Client: Which surface of the target does this antibody Fv cover?

Consultant: It covers a helical face and the neighbouring loops of a flavodoxin domain-containing protein from Bacillaceae. The light chain (LC) lies on the helices, while the heavy chain (HC) also reaches the loops.

Client: The target sequence is: MSCLVILQSNTGNTRTFLEFLSKNSEQDLHVCEDFNCPPLSSFESIAFGTYTWGNGKIPSEIKQFVIDHHKELKDKKVLIFGSGSTIYPRFCGAVDGLLKICSDSKANIIRTVKFEQRFDESERDETDLYYLIDSIKHWSRPSTI

The starting design is: VH: QVQLQQPGTDLVKPGASVKLSCKASGYNIADYPMHWVKQRPGQGLEWIGNILAGLGILNQNEKFKNKATLTVDKSSSTAYMHLSSLTSEDSAVYYCAIENHFLDYWGQGTTLTVSS VL: DIVMTQSQKFMSTSVGDRVSVTCKASQNVENDLAWYQQKPGQSPKALIYSAVIQDSGVPDRFTGSGSGTDFTLTISDVQSEDLTEYFCEQDESLPFTFGGGTKLEIK

The predicted pose of the binder on its target:
């Protein structure tokens, strides 16, 4: 059994989180970047990775994917991560946008993760990093009733 | 809590100008596009334009290019729409609204009456 | 400008019924369509965005469907508070444009 990761990365910045996610996940990751993904119904745990344009908008391909599959998100454990830059308004606004769509689609949002440009765990507060790792383990663990 | 406060009414004479206000609270007004929408009694809604103050982006419906001017005063968290050369066709309710994904939050509207 | 057409200005329905409000765009707007509810004397309230996503706090009886040019807002199990006016809006291209509105009435 695996976790599904749907990724839209432009410069590779968003992709830098995948190694950390994989390292701390309790299951293997299936990464889908071409939006021809396995059926979402086959997964309990789904992650969306996105980047943010300067105007705070969600990139069009991952936005369209989430809209097209919105009914399949109900009750899924969802993690949303993304890169941005603090020089623009709405730092990582695409993460917030996907959070709204997924929440309105009745997903079980486990965690959002925002980072400046590339993910670097050494730049994070140790307490925040602990809770992030705990969230990833919870997200990746098979669900029970 | 995001809130947009607009004055309830304004009464003006034909040929005058008016500056309608929309005071934002609960978020940074510069971070999200502020939209303005016109609604005449018993009619549909018309989009006037928007302004994203943090990036200096202004989009305006060509129909209102010579009628409406949109501005934001970041220090007072207030958006303004200046309407010029008023006629009876400008009598309407004017809404401000914030775009996050679509027009998520709306002001209560200002009813503008241009009396003959 | 993209013209948004709501062909029925008025529709009669009864509490408990299923009713569908339609909206047609003059050109492809993909999924960039929203539905608003407006009660008399109130500002519009967002119901559906991206054609199919219910906004937060919107009752499950409101569903959106369609893509491209043909869109539908469906209200299942109509309640008395639903007997009001509905507008579609496209935000695919500037200027953003609204449908003319459809008012649901008792009967």
């Amino acid at each position: 059994m695996s976790c599904l990761v749907i990724l839209q990365s432009n410069t590779g910045n968003t992709r830098t989180f995948l190694e950390f996610l994989s390292k701390n996940s309790e299951q293997d990751l299936h990464v889908c970047e071409d939006f021809n993904c396995p059926p979402l119904s086959s997964f309990e745990s789904i992650a969306f990775g996105t980047y943010t344009w300067g105007n705070g908008k969600i990139p069009s391909e991952i936005k369209q994917f989430v809209i097209d599959h919105h009914k399949e998100l109900k009750d899924k454990k969802v993690l949303i991560f993304g890169s941005g830059s603090t020089i623009y308004p709405r730092f990582c606004g695409a993460v917030d946008g996907l959070l709204k769509i997924c929440s309105d689609s009745k997903a079980n949002i486990i965690r959002t993760v925002k980072f400046e440009q590339r993910f670097d765990e050494s730049e994070r507060d140790e307490t925040d990093l602990y809770y992030l790792i705990d969230s990833i383990k919870h997200w990746s663990r098979p669900s029970t009733i | 809590q995001v809130q947009l406060q607009q004055p309830g009414t304004d009464l003006v004479k034909p040929g005058a100008s008016v500056k309608l206000s929309c005071k934002a609270s609960g978020y940074n007004i510069a971070d999200y596009p502020m939209h303005w929408v016109k609604q005449r009694p018993g009619q549909g809604l018309e989009w006037i334009g928007n302004i994203l103050a943090g990036l200096g982006i202004l989009n305006q419906n060509e129909k209102f290019k010579n009628k409406a001017t949109l501005t934001v005063d970041k220090s007072s968290s207030t958006a303004y729409m200046h309407l010029s050369s008023l006629t009876s066709e400008d009598s309407a309710v004017y809404y401000c609204a914030i775009e996050n994904h679509f027009l998520d939050y709306w002001g209560q509207g200002t009813t503008l009456t241009v009396s003959s | 400008d993209i013209v948004m057409t709501q062909s029925q200005k008025f529709m009669s329905t009864s509490v408990g019924d299923r009713v569908s409000v339609t909206c047609k765009a003059s050109q492809n707007v993909e999924n960039d369509l929203a539905w608003y509810q407006q009660k008399p004397g109130q500002s519009p309230k967002a119901l559906i965005y991206s054609a199919v996503i219910q906004d937060s706090g919107v009752p499950d009886r409101f569903t959106g469907s369609g893509s491209g040019t043909d869109f539908t807002l469906t209200i299942s199990d109509v309640q008395s508070e639903d007997l009001t006016e509905y507008f579609c809006e496209q935000d695919e291209s500037l200027p953003f444009t609204f449908g003319g509105g459809t008012k649901l009435e008792i009967k």

Consultant: Numbering runs sequentially along each chain, without an antibody scheme. Every structure and change in binding here is computed, not measured. Each trial builds on the best design so far, the incumbent, and is compared with it.

Client: LC Ile53, in CDR-L2, rests against target His70 and Ile101. In the model, does LC p.Ile53Phe tighten or loosen the complex?

Consultant: It loosens the modelled complex greatly, leaving no reliable pose. A rigid aromatic ring may suit this spot less well than the smaller isoleucine.

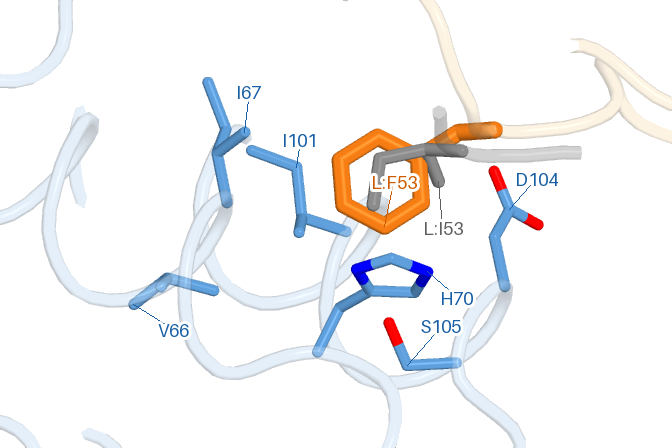
LC p.Ile53Phe is shown near target His70 and Ile101, with the old side chain gray, the new one orange and target residues blue. These views use one predicted model apiece and draw its polar contacts as dashes; some don't hold up in repeat predictions, and the text doesn't count them.

Client: HC Leu55, in CDR-H2, lies on target Asn55 and Pro89, and HC Phe102, in CDR-H3, grazes target Lys100. Characterise the outcome of HC p.Leu55Phe/p.Phe102Asn.

Consultant: Predicted binding is severely impaired, and the antibody cannot be placed with confidence. Either extra bulk against the loops or the lost CDR-H3 ring could be responsible.

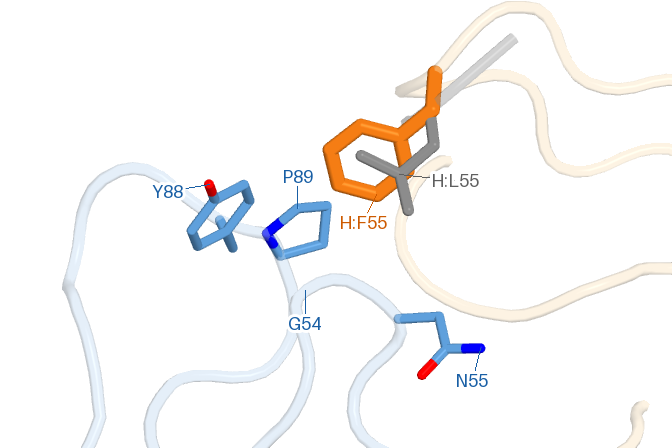
HC p.Leu55Phe is overlaid on the earlier pose, beside target Asn55 and Pro89.

Client: HC Asp31, in CDR-H1, contacts target Pro89 and Arg90, with a backbone hydrogen bond to the latter. HC Asp104, in CDR-H3, just reaches target Lys100. Does HC p.Asp31Met/p.Asp104Gly make a better binder?

Consultant: No, a far worse one is predicted, with no dependable pose. Both replacements remove negative charge near basic target residues, and glycine may also slacken CDR-H3.

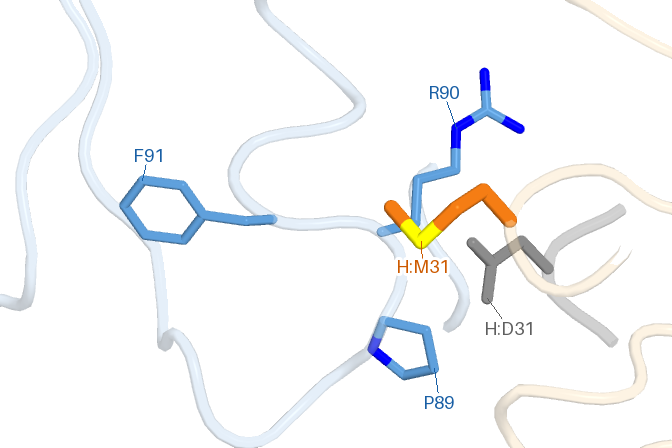
HC p.Asp31Met is shown with target Pro89, Arg90 and Phe91.

Client: LC Asp32, in CDR-L1, brushes target Lys63. Does LC p.Asp32Leu improve recognition?

Consultant: No, predicted recognition worsens sharply, and the binding geometry becomes uncertain. So faint a contact hardly explains that, though attraction to the lysine could act at a distance.

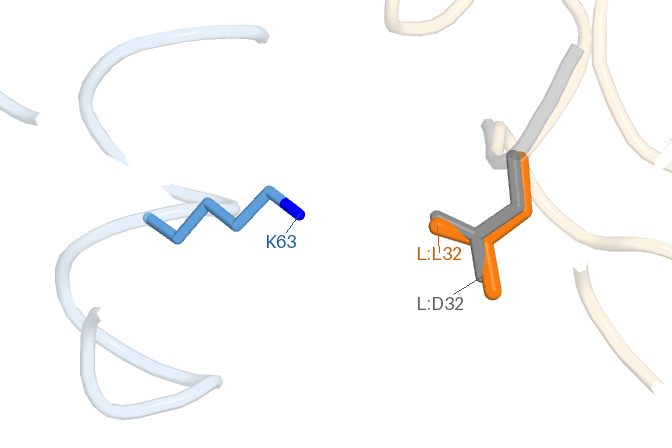
LC p.Asp32Leu is overlaid on the earlier pose, near target Lys63.

Client: LC Asp55, in CDR-L2, forms a salt bridge with target Lys100 and sits near target Asp104. Does LC p.Asp55Asn tighten or loosen the complex?

Consultant: It tightens the modelled complex, giving a new incumbent. LC Asn55 hydrogen-bonds to target Lys100, and being neutral probably spares it repulsion from target Asp104. Elsewhere, HC Asn100 gains a hydrogen bond to target Arg90, HC Phe102 settles against target Lys100, and HC His101 trades that lysine for target Ile58.

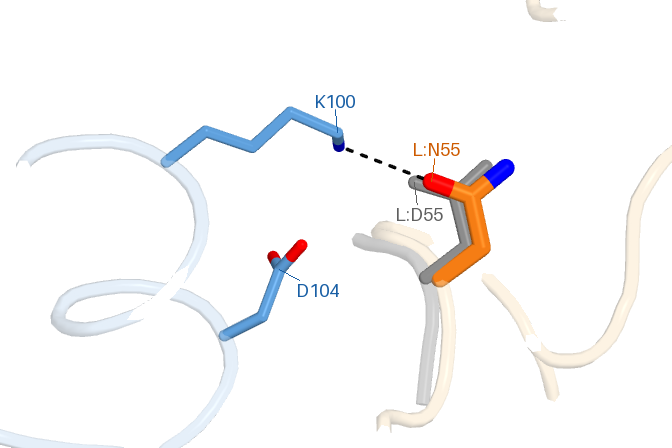
LC p.Asp55Asn is shown with target Lys100 and Asp104.

Client: HC Ala30, in CDR-H1, skims target Pro89, and LC Val52, in CDR-L2, leans on target His70. Characterise the outcome of HC p.Ala30Trp/LC p.Val52Asn.

Consultant: Computed binding is greatly impaired, with no trustworthy pose. Tryptophan may crowd the target loop, or polar asparagine may sacrifice valine's packing; this trial cannot separate them.

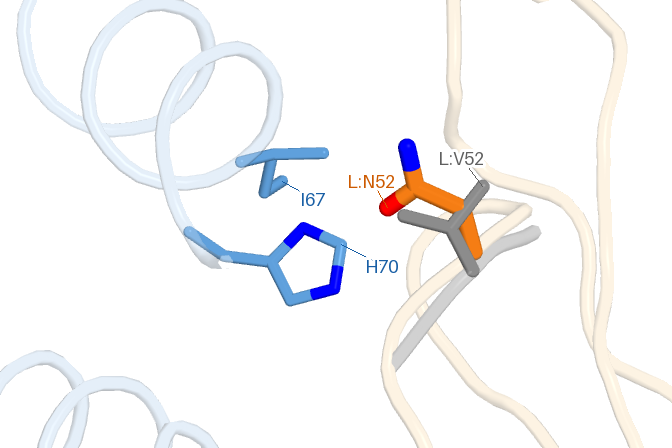
LC p.Val52Asn is shown with target Ile67 and His70.

Client: HC Pro33, in CDR-H1, has no consistent target contact, and LC Glu30, in CDR-L1, grazes target Gln64. Does HC p.Pro33Tyr/LC p.Glu30Lys make a better binder?

Consultant: Yes, it is predicted to, and both replacements join the incumbent. HC Tyr33 only brushes target Asn55, and LC Lys30 holds no lasting contact, so the contacts leave the gain unexplained.

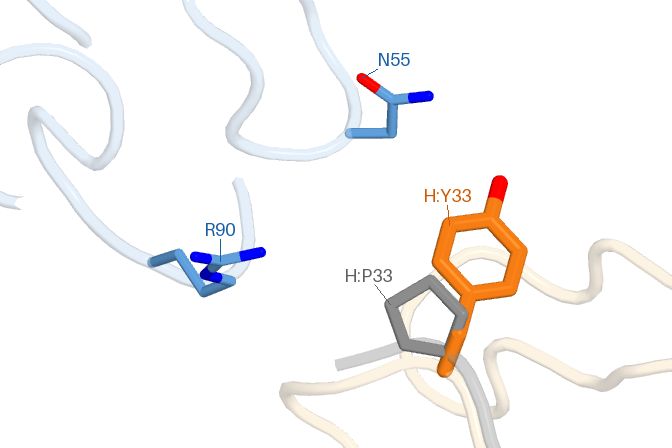
HC p.Pro33Tyr is shown with target Asn55 and Arg90.

Client: With HC Tyr33 brushing target Asn55, and LC Ile53 on target His70 and Ile101, does HC p.Tyr33Phe/LC p.Ile53Phe improve recognition?

Consultant: No, modelled recognition worsens. HC Phe33 lies against target Asn55 and Lys57, and LC Phe53 adds target Ile67 and Asp104 to the old contacts. HC Leu55 and LC Lys30 gain contacts too, but target Lys100 loses its hydrogen bond to LC Asn55 and its packing with HC Phe102. Those losses may outweigh the gains. The LC replacement is suspect, having already fared badly alone.

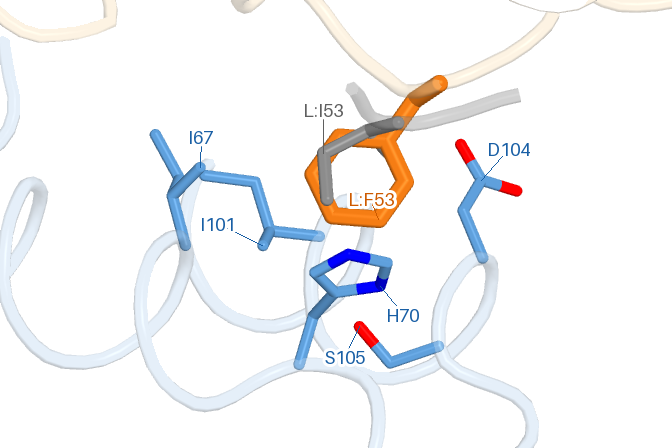
LC p.Ile53Phe is shown with target Ile67, His70, Ile101 and Asp104.

Client: HC Asp31 still rests on target Pro89 and Arg90, with HC Tyr33 at the edge of target Asn55. Does HC p.Asp31Tyr/p.Tyr33Ser tighten or loosen the complex?

Consultant: The computed complex is much looser, with no clear pose. Losing the acid near target Arg90, losing the ring of HC Tyr33, or both could account for it.

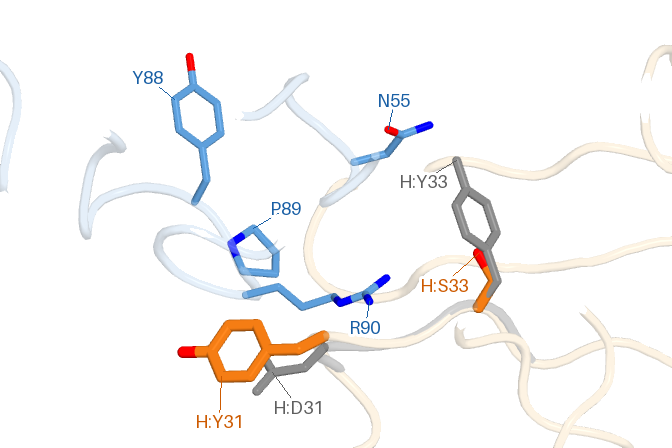
HC p.Asp31Tyr/p.Tyr33Ser is overlaid on the earlier pose, near target Asn55, Pro89 and Arg90.

Client: HC Leu55 contacts target Asn55 and Pro89, while LC Asn55 hydrogen-bonds to target Lys100. Characterise the outcome of HC p.Leu55Phe/LC p.Asn55Phe.

Consultant: Binding is expected to be badly impaired, and no convincing pose emerges. A phenylalanine side chain cannot keep that hydrogen bond. The HC ring may also be too bulky, though neither trial containing it isolates it.

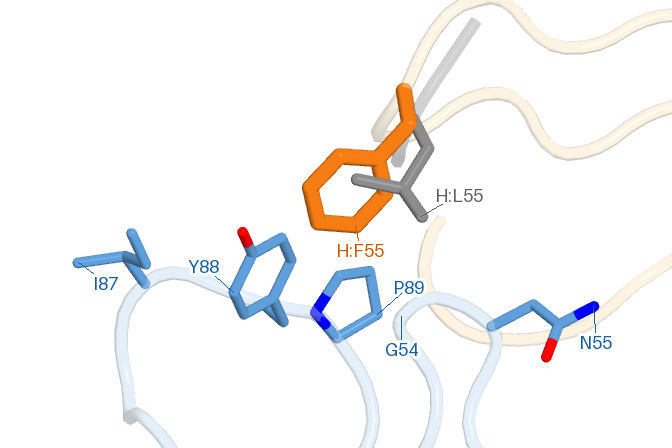
HC p.Leu55Phe is overlaid on the earlier pose, among target Asn55, Tyr88 and Pro89.

Client: Does HC p.Asp31Leu alone, at the contact with target Pro89 and Arg90, make a better binder?

Consultant: No, the prediction is a far worse one, without a reliable placement. Leucine is roughly aspartate's shape but nonpolar, which suggests that charge or polarity matters beside the arginine. That also fits the methionine and tyrosine variants.

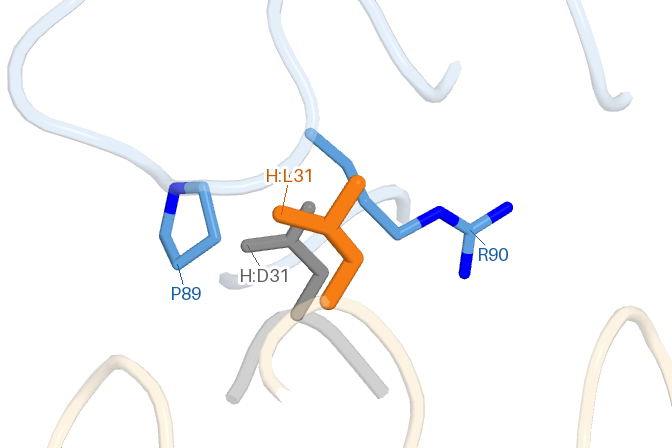
HC p.Asp31Leu is shown with target Pro89 and Arg90.

Client: HC Leu52, in CDR-H2, sits against target Asn55, and LC Ser50, in CDR-L2, against target Ile67. Does HC p.Leu52Ile/LC p.Ser50Ile improve recognition?

Consultant: No, predicted recognition worsens. LC Ile50 reaches target Lys63, Ile67 and Ile101, while HC Ile52 has no stable target contact. Altered branching may cost the HC its packing, or the larger LC residue may crowd the helices.

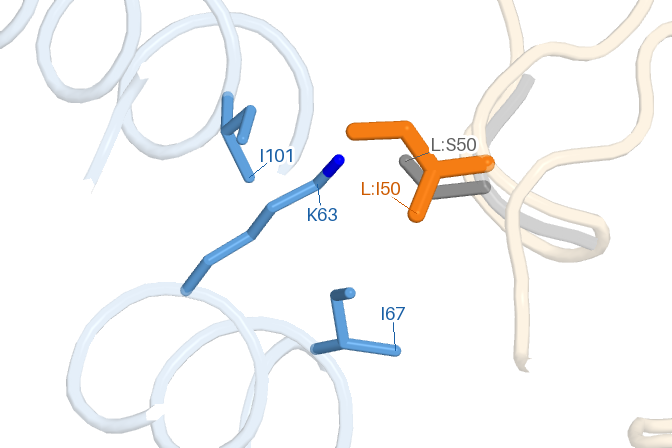
LC p.Ser50Ile is shown with target Lys63, Ile67 and Ile101.

Client: Given HC Asp31 on target Pro89 and Arg90, and LC Asn55 bonded to target Lys100, does HC p.Asp31Met/LC p.Asn55Gly tighten or loosen the complex?

Consultant: It loosens the modelled complex drastically, leaving the pose unresolved. The acid is gone, and glycine has no side chain to offer the lysine; either could matter.

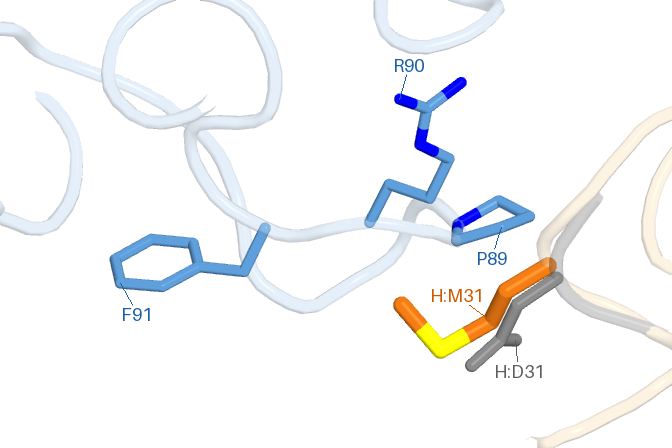
HC p.Asp31Met is overlaid on the earlier pose, beside target Pro89, Arg90 and Phe91.

Client: HC Ile57, in CDR-H2, has no regular target contact. LC Asn31, in CDR-L1, hydrogen-bonds to target Gln64 and touches target Ile67. Characterise the outcome of HC p.Ile57Glu/LC p.Asn31Arg.

Consultant: Predicted binding improves, and both replacements are kept. LC Arg31 exchanges the old contacts for a salt bridge with target Asp68, while HC Glu57 stays unengaged. HC Tyr33 now hydrogen-bonds to target Asn55 and lies against target Lys57. The salt bridge plausibly helps, but neither replacement is tested alone.

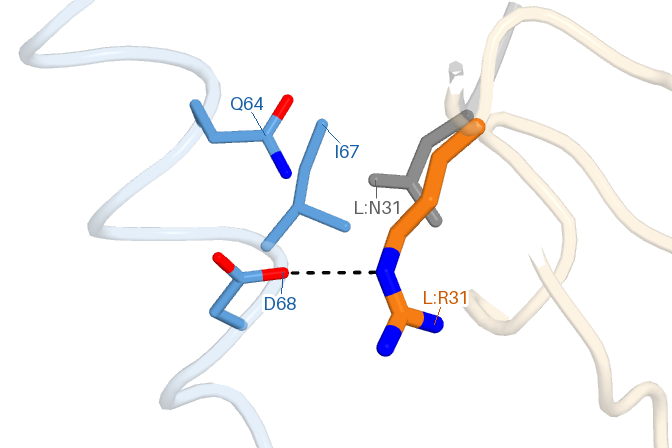
LC p.Asn31Arg is shown with target Gln64, Ile67 and Asp68.

Client: Which design is best overall?

Consultant: The one carrying HC p.Pro33Tyr/p.Ile57Glu and LC p.Glu30Lys/p.Asn31Arg/p.Asp55Asn. It is predicted to bind far better than the start, with a confidently modelled interface.

Its sequence is: VH: QVQLQQPGTDLVKPGASVKLSCKASGYNIADYYMHWVKQRPGQGLEWIGNILAGLGELNQNEKFKNKATLTVDKSSSTAYMHLSSLTSEDSAVYYCAIENHFLDYWGQGTTLTVSS VL: DIVMTQSQKFMSTSVGDRVSVTCKASQNVKRDLAWYQQKPGQSPKALIYSAVIQNSGVPDRFTGSGSGTDFTLTISDVQSEDLTEYFCEQDESLPFTFGGGTKLEIK

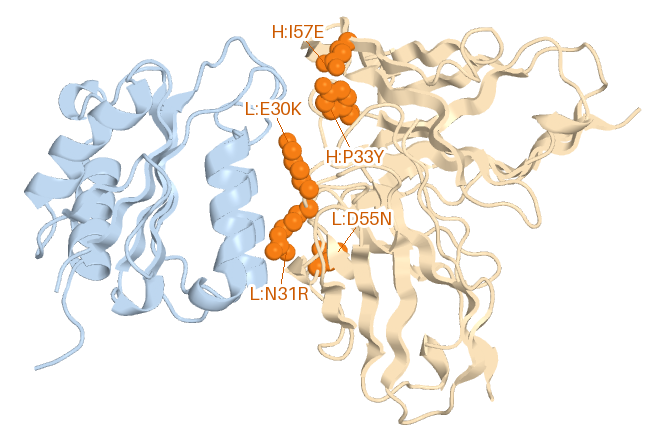
The whole final complex is shown with the target pale blue, the binder pale orange and side chains that differ from the start as orange spheres.

Client: What does this target want from a binder?

Consultant: On the helices, the predictions favor a neutral hydrogen-bond acceptor at LC 55, where target Lys100 and Asp104 present opposite charges. LC Tyr49, HC His101 and HC Phe102 pack around that lysine. They also favor modest aliphatic residues at LC 52 and 53 against target His70, a small residue at LC 50, and arginine at LC 31 facing target Asp68.

At the loops, they favor aspartate at HC 31 beside target Arg90, which HC Tyr32 and Asn100 also engage, plus tyrosine at HC 33 and leucines at HC 52 and 55 around target Asn55.

Only HC 31 and LC 32, 53 and 55 are tested singly, so the other preferences are tentative. The predictions argue against hydrophobic replacements for HC Asp31 or LC Asp32, phenylalanine at LC 53, and giving up the hydrogen bond to target Lys100. Extra contacts from bulkier side chains do not by themselves mean better predicted binding.